# Designing a minibinder against a SnoaL-like domain

A phenylalanine sits amid the strands that form this binding site, its ring accompanied by leucine, valine and methionine side chains and a few charged neighbors. The target is a SnoaL-like domain-containing protein from Pseudomonadota, possibly just one domain of it, and the binder is a 78-residue miniprotein. All structures and binding effects described here are computed, and none has been tested by experiment.

Target sequence: MVTTEHLDAYLNAMGNRHVEGLEAYMADNVILSSPIVPVPFEGKELVFQIVSRLLETIDDFELKLLFRDGADFVAVFTIKFGDHIIDGMDHMHLDDMGFIDSMTVAWRPLASVVAVQQKLAPKLGGKPMQLVPLE

Starting binder: MVRTFEAIHRSITDVDDDELEVEAEFIDLTDPDNKTFRVKARMLKSDANPRKLLWFVMRSYSDGKPLADFDPFSARLH

Modelled complex:
């Protein structure tokens, strides 16, 4: 049974939007597959920066359910951002030492994800996007 | 405090040459009676890995749990 102490601390920090020390729960080679861009982010420093900017951007993160199967976990949560409520899932894998080495995140609905992207992307050097109805 | 479920049993059945059916049993660690529930998922044999299994199980759990507060993937998860 892999230790869950780092995962528990990570989820608690997410719920409190407390960014200080969050990287300590991640493996050096952690990979983040975000709900927004197709290319995974690699490495503890980059992933920590992305999660930190997210926590600074949103109004609330609330863990709803946790599923575990060996070293694999799925956290089910909500994010509040202004009038938007995002429903999300984060599949996380723990290495043999219990550090998070993989996170795959899915969010919905699309309009709310775009609203967060618009505020988050500039903080990470990216361009905001918008939804436009097709004619 | 947060509802936490742990997989305690898995069974795998060949559906055909390309597909598996996985049945998993979860125990509710936060329930005082340690209630359990079962879910079924189908997957390609080429896709059988722990991450995809957990995604399928969680989707099936959401569909089979009529009182789930959160079901972001019931219509959109493959």
């Amino acid at each position: 049974m892999v230790t869950t102490e780092h995962l528990d601390a990570y989820l608690n920090a997410m719920g409190n939007r407390h960014v200080e020390g969050l990287e300590a729960y991640m493996a050096d080679n952690v990979i983040l597959s975000s709900p927004i861009v197709p290319v995974p982010f690699e490495g503890k420093e980059l992933v920590f920066q992305i999660v930190s900017r997210l926590l600074e951007t949103i109004d609330d993160f609330e863990l709803k359910l946790l599923f575990r199967d060996g070293a694999d976990f799925v956290a089910v949560f909500t994010i509040k951002f202004g009038d938007h409520i995002i429903d999300g899932m984060d599949h996380m894998h723990l290495d043999d030492m219990g550090f998070i080495d993989s996170m795959t995140v899915a969010w919905r609905p699309l309009a709310s994800v775009v609203a967060v992207q618009q505020k988050l992307a500039p903080k990470l050097g990216g361009k905001p996007m918008q939804l436009v109805p097709l004619e | 405090m947060v509802r936490t479920f742990e997989a305690i049993h898995r069974s795998i059945t060949d559906v055909d040459d390309d597909e598996l059916e996985v049945e998993a049993e979860f125990i509710d660690l936060t329930d005082p009676d340690n209630k359990t529930f079962r879910v079924k998922a189908r997957m390609l044999k080429s896709d059988a890995n722990p991450r995809k299994l957990l995604w399928f199980v969680m989707r099936s759990y959401s569909d089979g749990k009529p009182l789930a507060d959160f079901d972001p993937f019931s219509a959109r998860l493959h």

In the starting model, the binder's first strand forms backbone hydrogen bonds with target Leu66 and Arg68, while its first helix lies over target Phe67, Val74, Met89 and His91. Every replacement is made in the binder, and each mutant is compared with the baseline, the best design up to that point.

## F73I

What happens when F73I exchanges a ring for a branched side chain in the binder's second helix? The replacement is predicted to be harmless, with no clear gain, and the baseline stays. Neither residue keeps a steady contact with the target, and both are hydrophobic, which may explain the indifference.

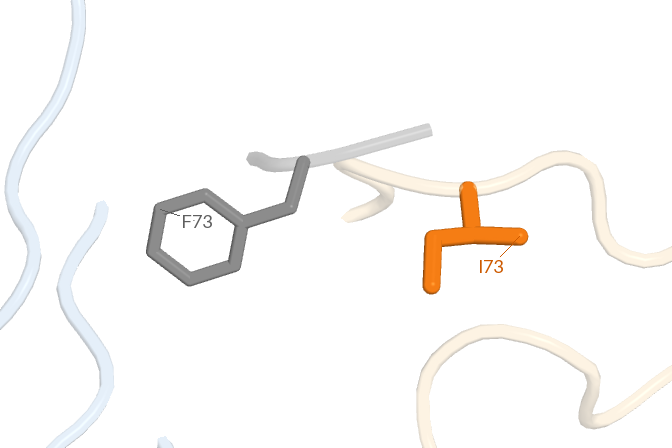
F73I, with the old binder laid onto the new pose and no target residue near enough to draw; close-ups show old side chains in gray, new ones in orange and target residues in blue. In every panel, a dashed line is a polar contact in that particular model; the text counts only contacts that most of the models share.

## E6R

How does E6R, a charge reversal in the first strand, fare? The calculation disfavors it. Binder Glu6 lies against target Arg68, whereas the mutant cannot be placed reliably on the target. Bringing two positive side chains together is a plausible cause. The baseline keeps its glutamate.

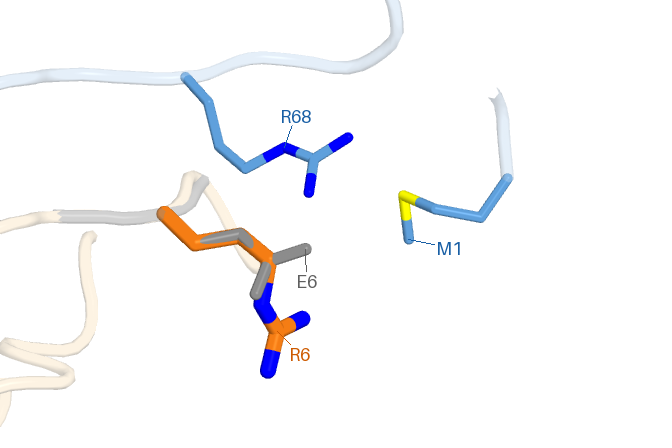
E6R beside target Met1 and Arg68.

## R3M and E6D

What follows from making R3M and E6D together in that strand? The pair is predicted to be harmful and is dropped. Binder Arg3 rests on target Leu65 and forms a backbone hydrogen bond with Leu66. Asp6 keeps the charge of Glu6 but has less reach toward target Arg68. The mutant's binding position is uncertain, and either replacement could be responsible.

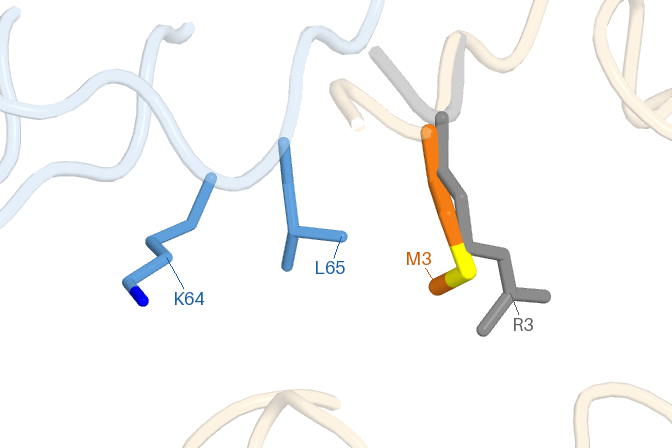
R3M near target Lys64 and Leu65.

## F26Y and L54F

What is the effect of F26Y in the second strand with L54F in the first helix? This mutant is disfavored by the calculation, so the baseline stands. Binder Phe26 meets target Phe67, and Leu54 fits against target Asp69, Asp72, Phe73 and Val74. Both replacements add bulk at the interface, and no dependable complex emerges. Crowding at either position could account for that.

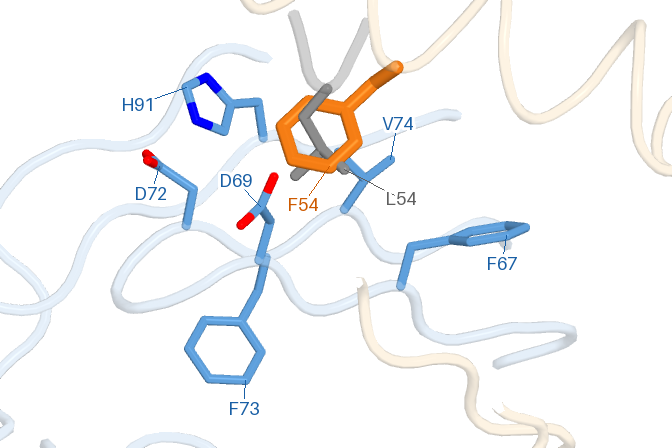
L54F among target Phe67, Asp69, Asp72, Phe73, Val74 and His91.

## L29M

Does L29M, in a binder loop, make a difference? It is predicted to be neutral and is not kept. Leu29 only grazes target Arg68, and methionine finds no lasting partner. Elsewhere, binder Leu67 reaches target Met89 while binder Val2 loses target Lys64. Position 29 appears to be peripheral.

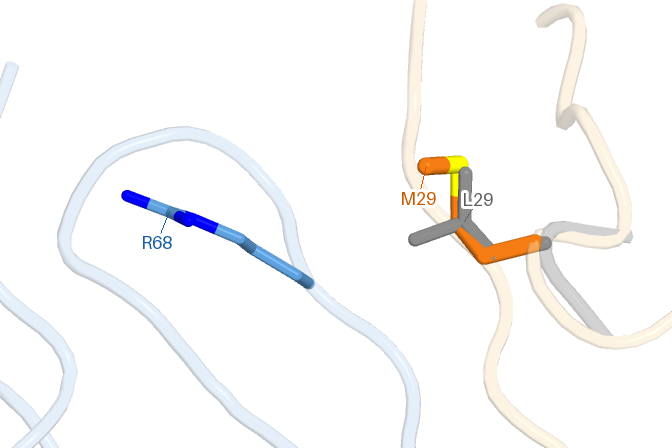
L29M near target Arg68.

## R3D and F5I

How does the first strand respond to R3D and F5I? The prediction is that they are harmful, and neither is retained. Binder Phe5 hydrogen-bonds through its backbone to target Leu66 and Arg68 and sets its ring against Phe67. The mutant removes that ring and reverses the charge of binder Arg3, which lies on target Leu65. Either change might explain why the modeled complex becomes unreliable.

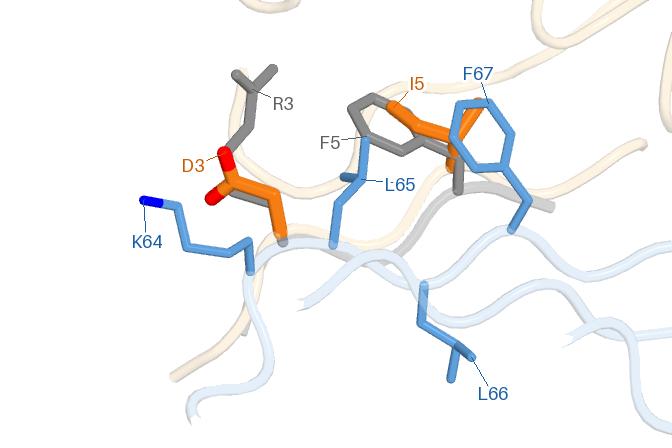
F5I and R3D beside target Lys64, Leu65, Leu66 and Phe67.

## F5V and F73K

What about F5V in the first strand with F73K in the second helix? The calculation disfavors the combination, leaving the baseline unchanged. No convincing bound arrangement is found. Valine suits a strand but offers target Phe67 less surface than binder Phe5 does. Binder Phe73 has no steady target contact, though a charge there could disturb the binder's own fold.

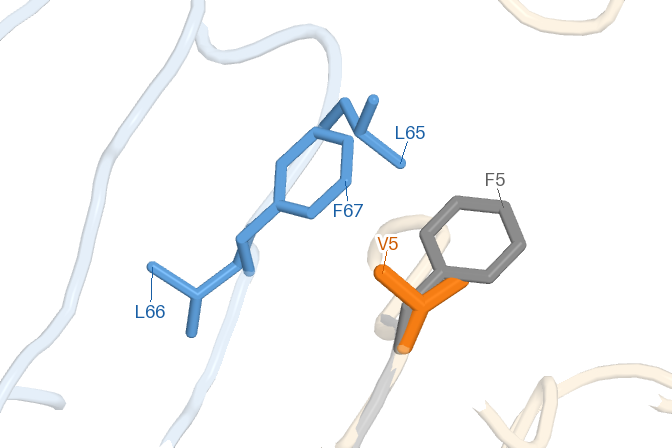
F5V near target Leu65, Leu66 and Phe67.

## T36V and F70A

What comes of T36V in the third strand and F70A in a loop? Together they are predicted to be harmful and are set aside. Neither original residue touches the target consistently, yet the mutant's placement becomes doubtful. The contacts do not explain this, although losing a large ring could loosen the binder internally.

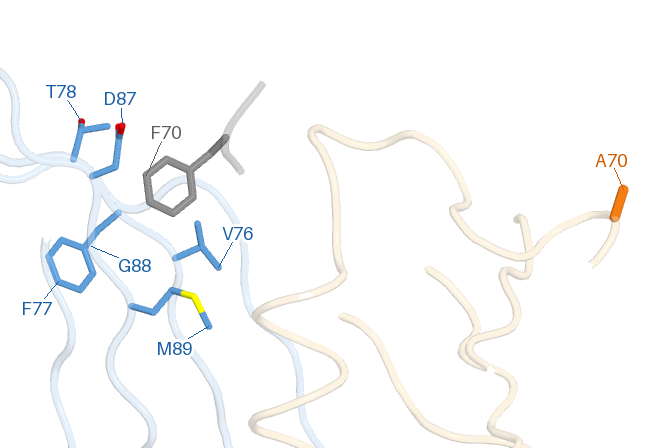
F70A, with the mutant laid onto the earlier design's pose, near target Val76, Phe77, Thr78, Asp87, Gly88 and Met89.

## A7V and E23V

What do A7V and E23V do in the first and second strands? This mutant is favored by the calculation and becomes the baseline. Like alanine, binder Val7 forms a backbone hydrogen bond with target Arg68 and touches Asp69. Position 23 has no steady target contact before or after.

Binder Arg51 gains a hydrogen bond involving backbone atoms with target His91, and binder Leu67 reaches target Met89. Binder Leu54 trades target Asp72 for Arg68, while binder Met58 loses target Val76. Valine's preference for strands may steady the binder, but neither replacement can be credited alone.

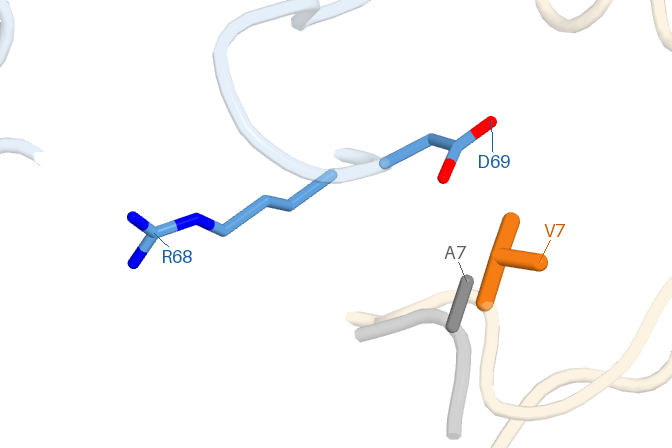
A7V beside target Arg68 and Asp69.

## L54R and A68G

How do L54R in the first helix and A68G in a loop compare with this baseline? They are predicted to be very harmful and are discarded. Binder Leu54 nestles against target Phe67, Arg68, Phe73 and Val74, and binder Ala68 touches target Lys64. The mutant has no trustworthy binding position. Arginine probably suits this largely hydrophobic patch poorly, while glycine removes a methyl group and may slacken the loop.

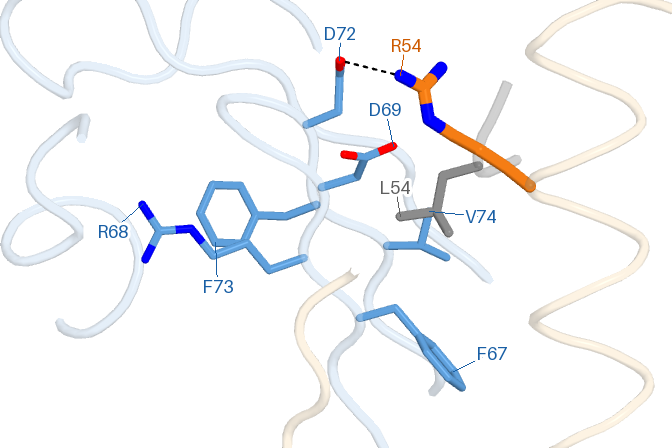
L54R among target Phe67, Arg68, Asp69, Asp72, Phe73 and Val74.

## E6Q and P66M

What results from E6Q in the first strand and P66M in a loop? The calculation disfavors them, and the baseline holds. Glutamine keeps roughly the shape of binder Glu6 but loses its negative charge beside target Arg68. Binder Pro66 only brushes target Asp87 and Arg108, though it may stiffen its loop. Either loss could leave the complex as poorly defined as it is here.

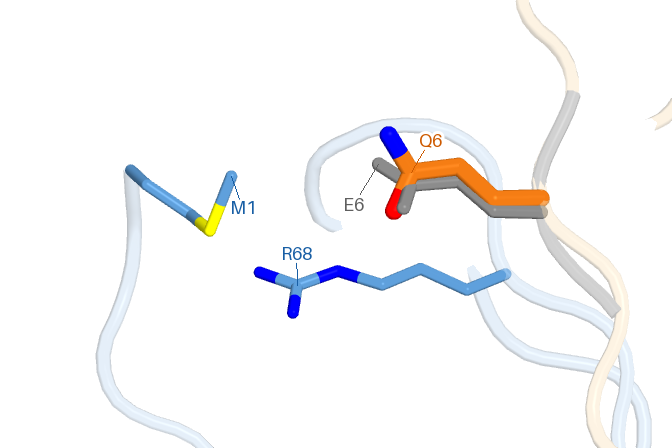
E6Q near target Met1 and Arg68.

## F26Y

What does F26Y do on its own? It is predicted to be harmful, so Phe26 stays. The binder's ring lies against target Phe67, and adding just a hydroxyl leaves the binding position in doubt. That polar group may lack room or a hydrogen-bonding partner. It could also account for the earlier result with L54F, leaving that replacement's own effect unknown.

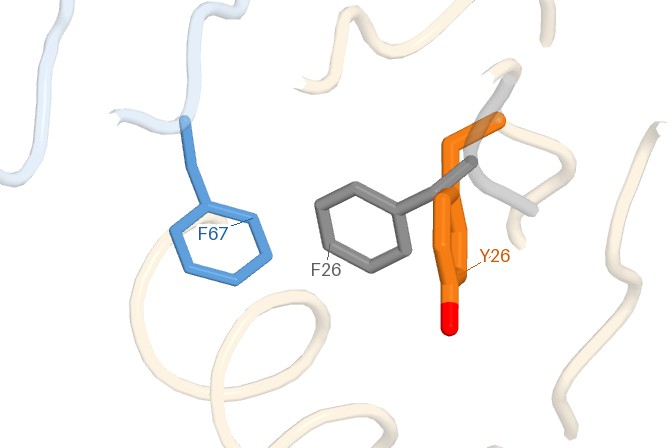
F26Y beside target Phe67.

## E6M

How does E6M alone affect the design? It is strongly disfavored by the calculation and is not adopted. Methionine offers length but no charge to target Arg68, and the model cannot settle on a complex. Together with the arginine, aspartate and glutamine mutants, this suggests that glutamate's charge and reach may both matter, although only arginine and methionine appear as single replacements.

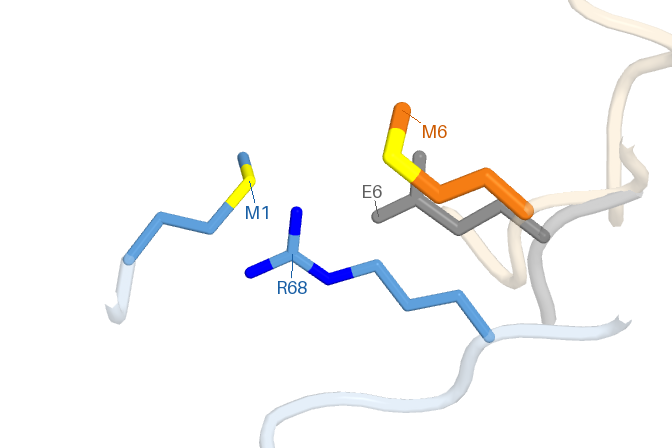
E6M near target Met1 and Arg68.

## M58A

What happens when M58A shortens a side chain in the first helix? The replacement is predicted to be helpful and enters the baseline. Binder Met58 touches target Phe67, while Ala58 touches both Phe67 and Val74. Binder Leu54 also gains target Asp69 and Asp72. In exchange, binder Leu67 loses target Met89, and binder Arg51 loses target His93 and now packs against His91 instead of hydrogen-bonding to it. A small, helix-friendly residue may let the helix sit more snugly.

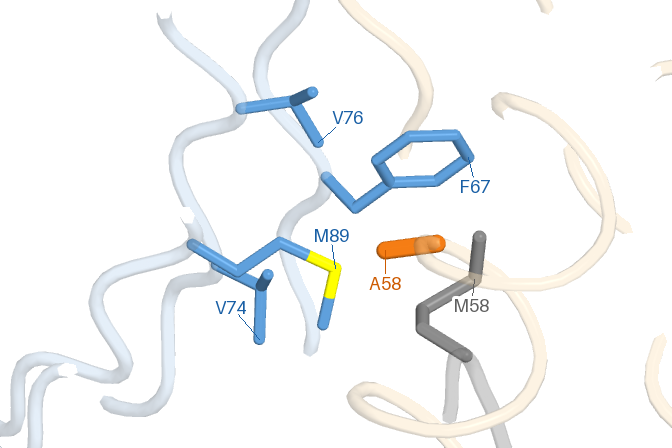
M58A among target Phe67, Val74, Val76 and Met89.

## P50K and P66D

What is the result of P50K in the first helix with P66D in a loop? The pair is predicted to be harmless but no real advance, so it is not carried forward. Binder Lys50 rests against target Asp69, which proline only skims, but these opposite charges bring no evident net benefit. Position 66 has no steady target contact with either residue.

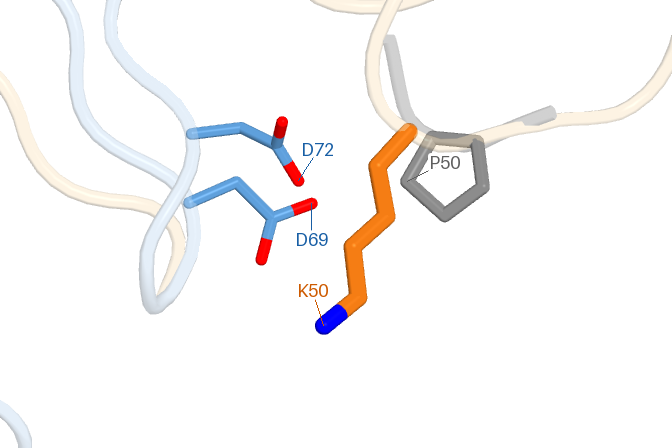
P50K near target Asp69 and Asp72.

## F5Y and R59P

How do F5Y in the first strand and R59P in the first helix fare? The calculation disfavors this mutant, and the baseline remains. Binder Tyr5 preserves the backbone bonds and the contact with target Phe67, and Pro59, like arginine, touches target Met89. Binder Trp55 gains target Thr104, but binder Val57 and Tyr61 lose target Phe67 and Leu65, respectively. Proline may distort the helix, though the new hydroxyl could also contribute.

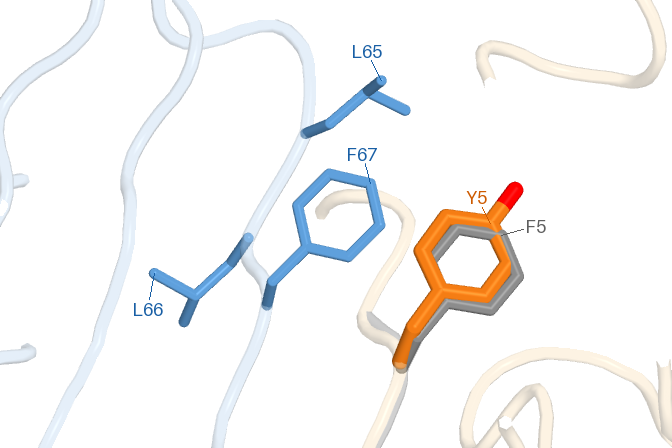
F5Y beside target Leu65, Leu66 and Phe67.

## T4I and W55M

What follows from T4I in the first strand and W55M in the first helix? The mutant is strongly favored by the calculation and takes over as the baseline. Binder Ile4 makes only slight contact with target Leu66, less than threonine does. Binder Met55 keeps tryptophan's contacts with target Met89 and His91, gives up Asp90 and Ala106, and gains Val74.

Binder Arg3 adds a backbone hydrogen bond to target Lys64, and binder Ala58 reaches target Met89. Meanwhile, binder Val2 loses target Lys64 and binder Glu6 loses target Arg68, so that particular glutamate contact seems dispensable here. Flexible methionine may fit the surface better than a bulky indole, and isoleucine may firm up the strand, but their contributions cannot be separated.

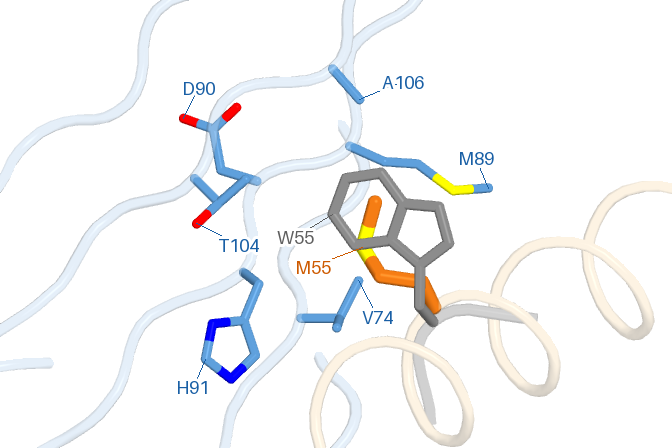
W55M among target Val74, Met89, Asp90, His91, Thr104 and Ala106.

## P50H and A58V

What do P50H and A58V, both in the first helix, bring? They are predicted to be very harmful and are left behind. Binder His50, like proline, scarcely reaches target Asp72, and Val58 touches the same target Phe67, Val74 and Met89 as alanine. However, binder Arg51, Leu54 and Val57 lose target Thr104, Arg68 and Phe67, respectively. Branched valine may prop the helix away, consistent with alanine's advantage over methionine, but histidine cannot be excluded.

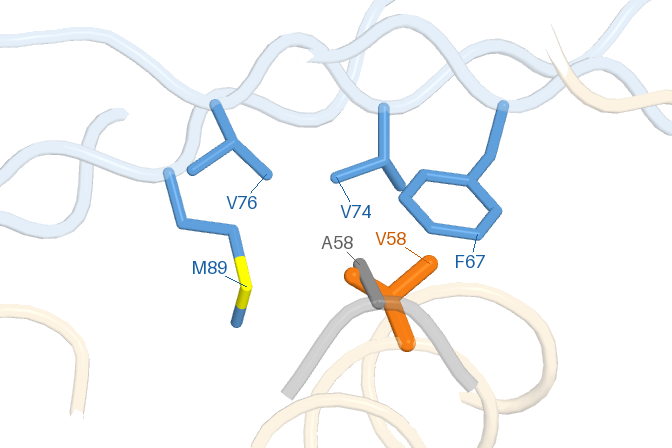
A58V among target Phe67, Val74, Val76 and Met89.

## S60N and Y61F

How does the first helix take S60N and Y61F? The calculation disfavors the pair, so the baseline is kept. Position 60 has no steady target contact either way, and binder Phe61 retains tyrosine's contacts with target Leu65 and Phe67. Binder Ile4, Glu6 and Pro50 gain packing against target Leu66, Arg68 and Asp72, respectively, while binder Arg51 loses target Thr104. These shifts do not explain the outcome.

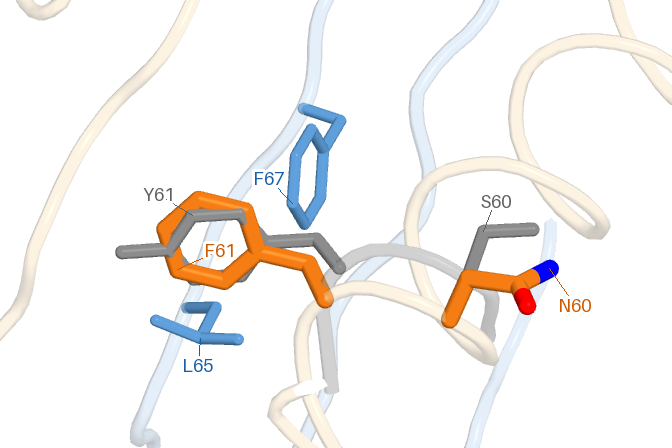
Y61F and S60N near target Leu65 and Phe67.

## What this target wants from a binder

The best design carries T4I, A7V, E23V, W55M and M58A. It is strongly favored over the starting binder, and its interface is modeled with confidence.

Final binder: MVRIFEVIHRSITDVDDDELEVVAEFIDLTDPDNKTFRVKARMLKSDANPRKLLMFVARSYSDGKPLADFDPFSARLH

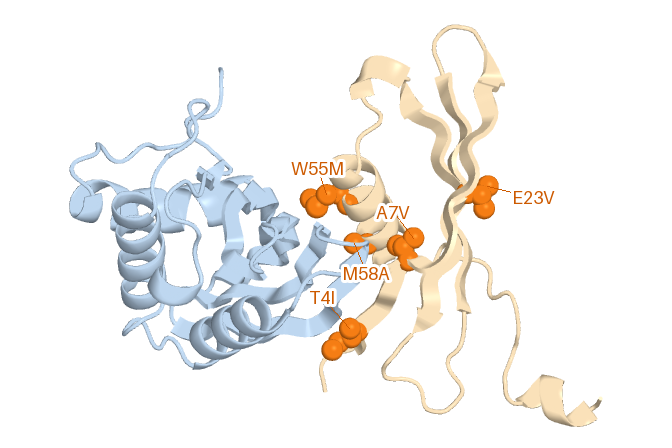
The final complex, with the target in pale blue, the binder in pale orange and side chains that differ from the start as orange spheres.

The predictions favor a strand paired with the target's own. Binder Arg3, Phe5 and Val7 supply backbone hydrogen bonds along target Lys64, Leu66 and Arg68, while binder Val2 covers target Leu63 and Leu65 and binder Arg10 forms a salt bridge with target Asp69. Glutamate is the preferred residue among those tried at position 6.

They also favor hydrophobic side chains around target Phe67, namely binder Phe5, Phe26, Leu54, Val57, Ala58 and Tyr61. Over target Val74 and Met89, the best model places flexible methionine at position 55 and small alanine at 58, flanked by binder Arg51 on target His91 and Thr104 and binder Arg59 on target Met89.

The clearest changes to avoid, according to the predictions, are a hydroxyl on binder Phe26, arginine or methionine at position 6, and a long side chain at 58. Paired replacements add more tentative warnings against losing the ring at position 5, and against arginine at 54, valine at 58 and proline at 59.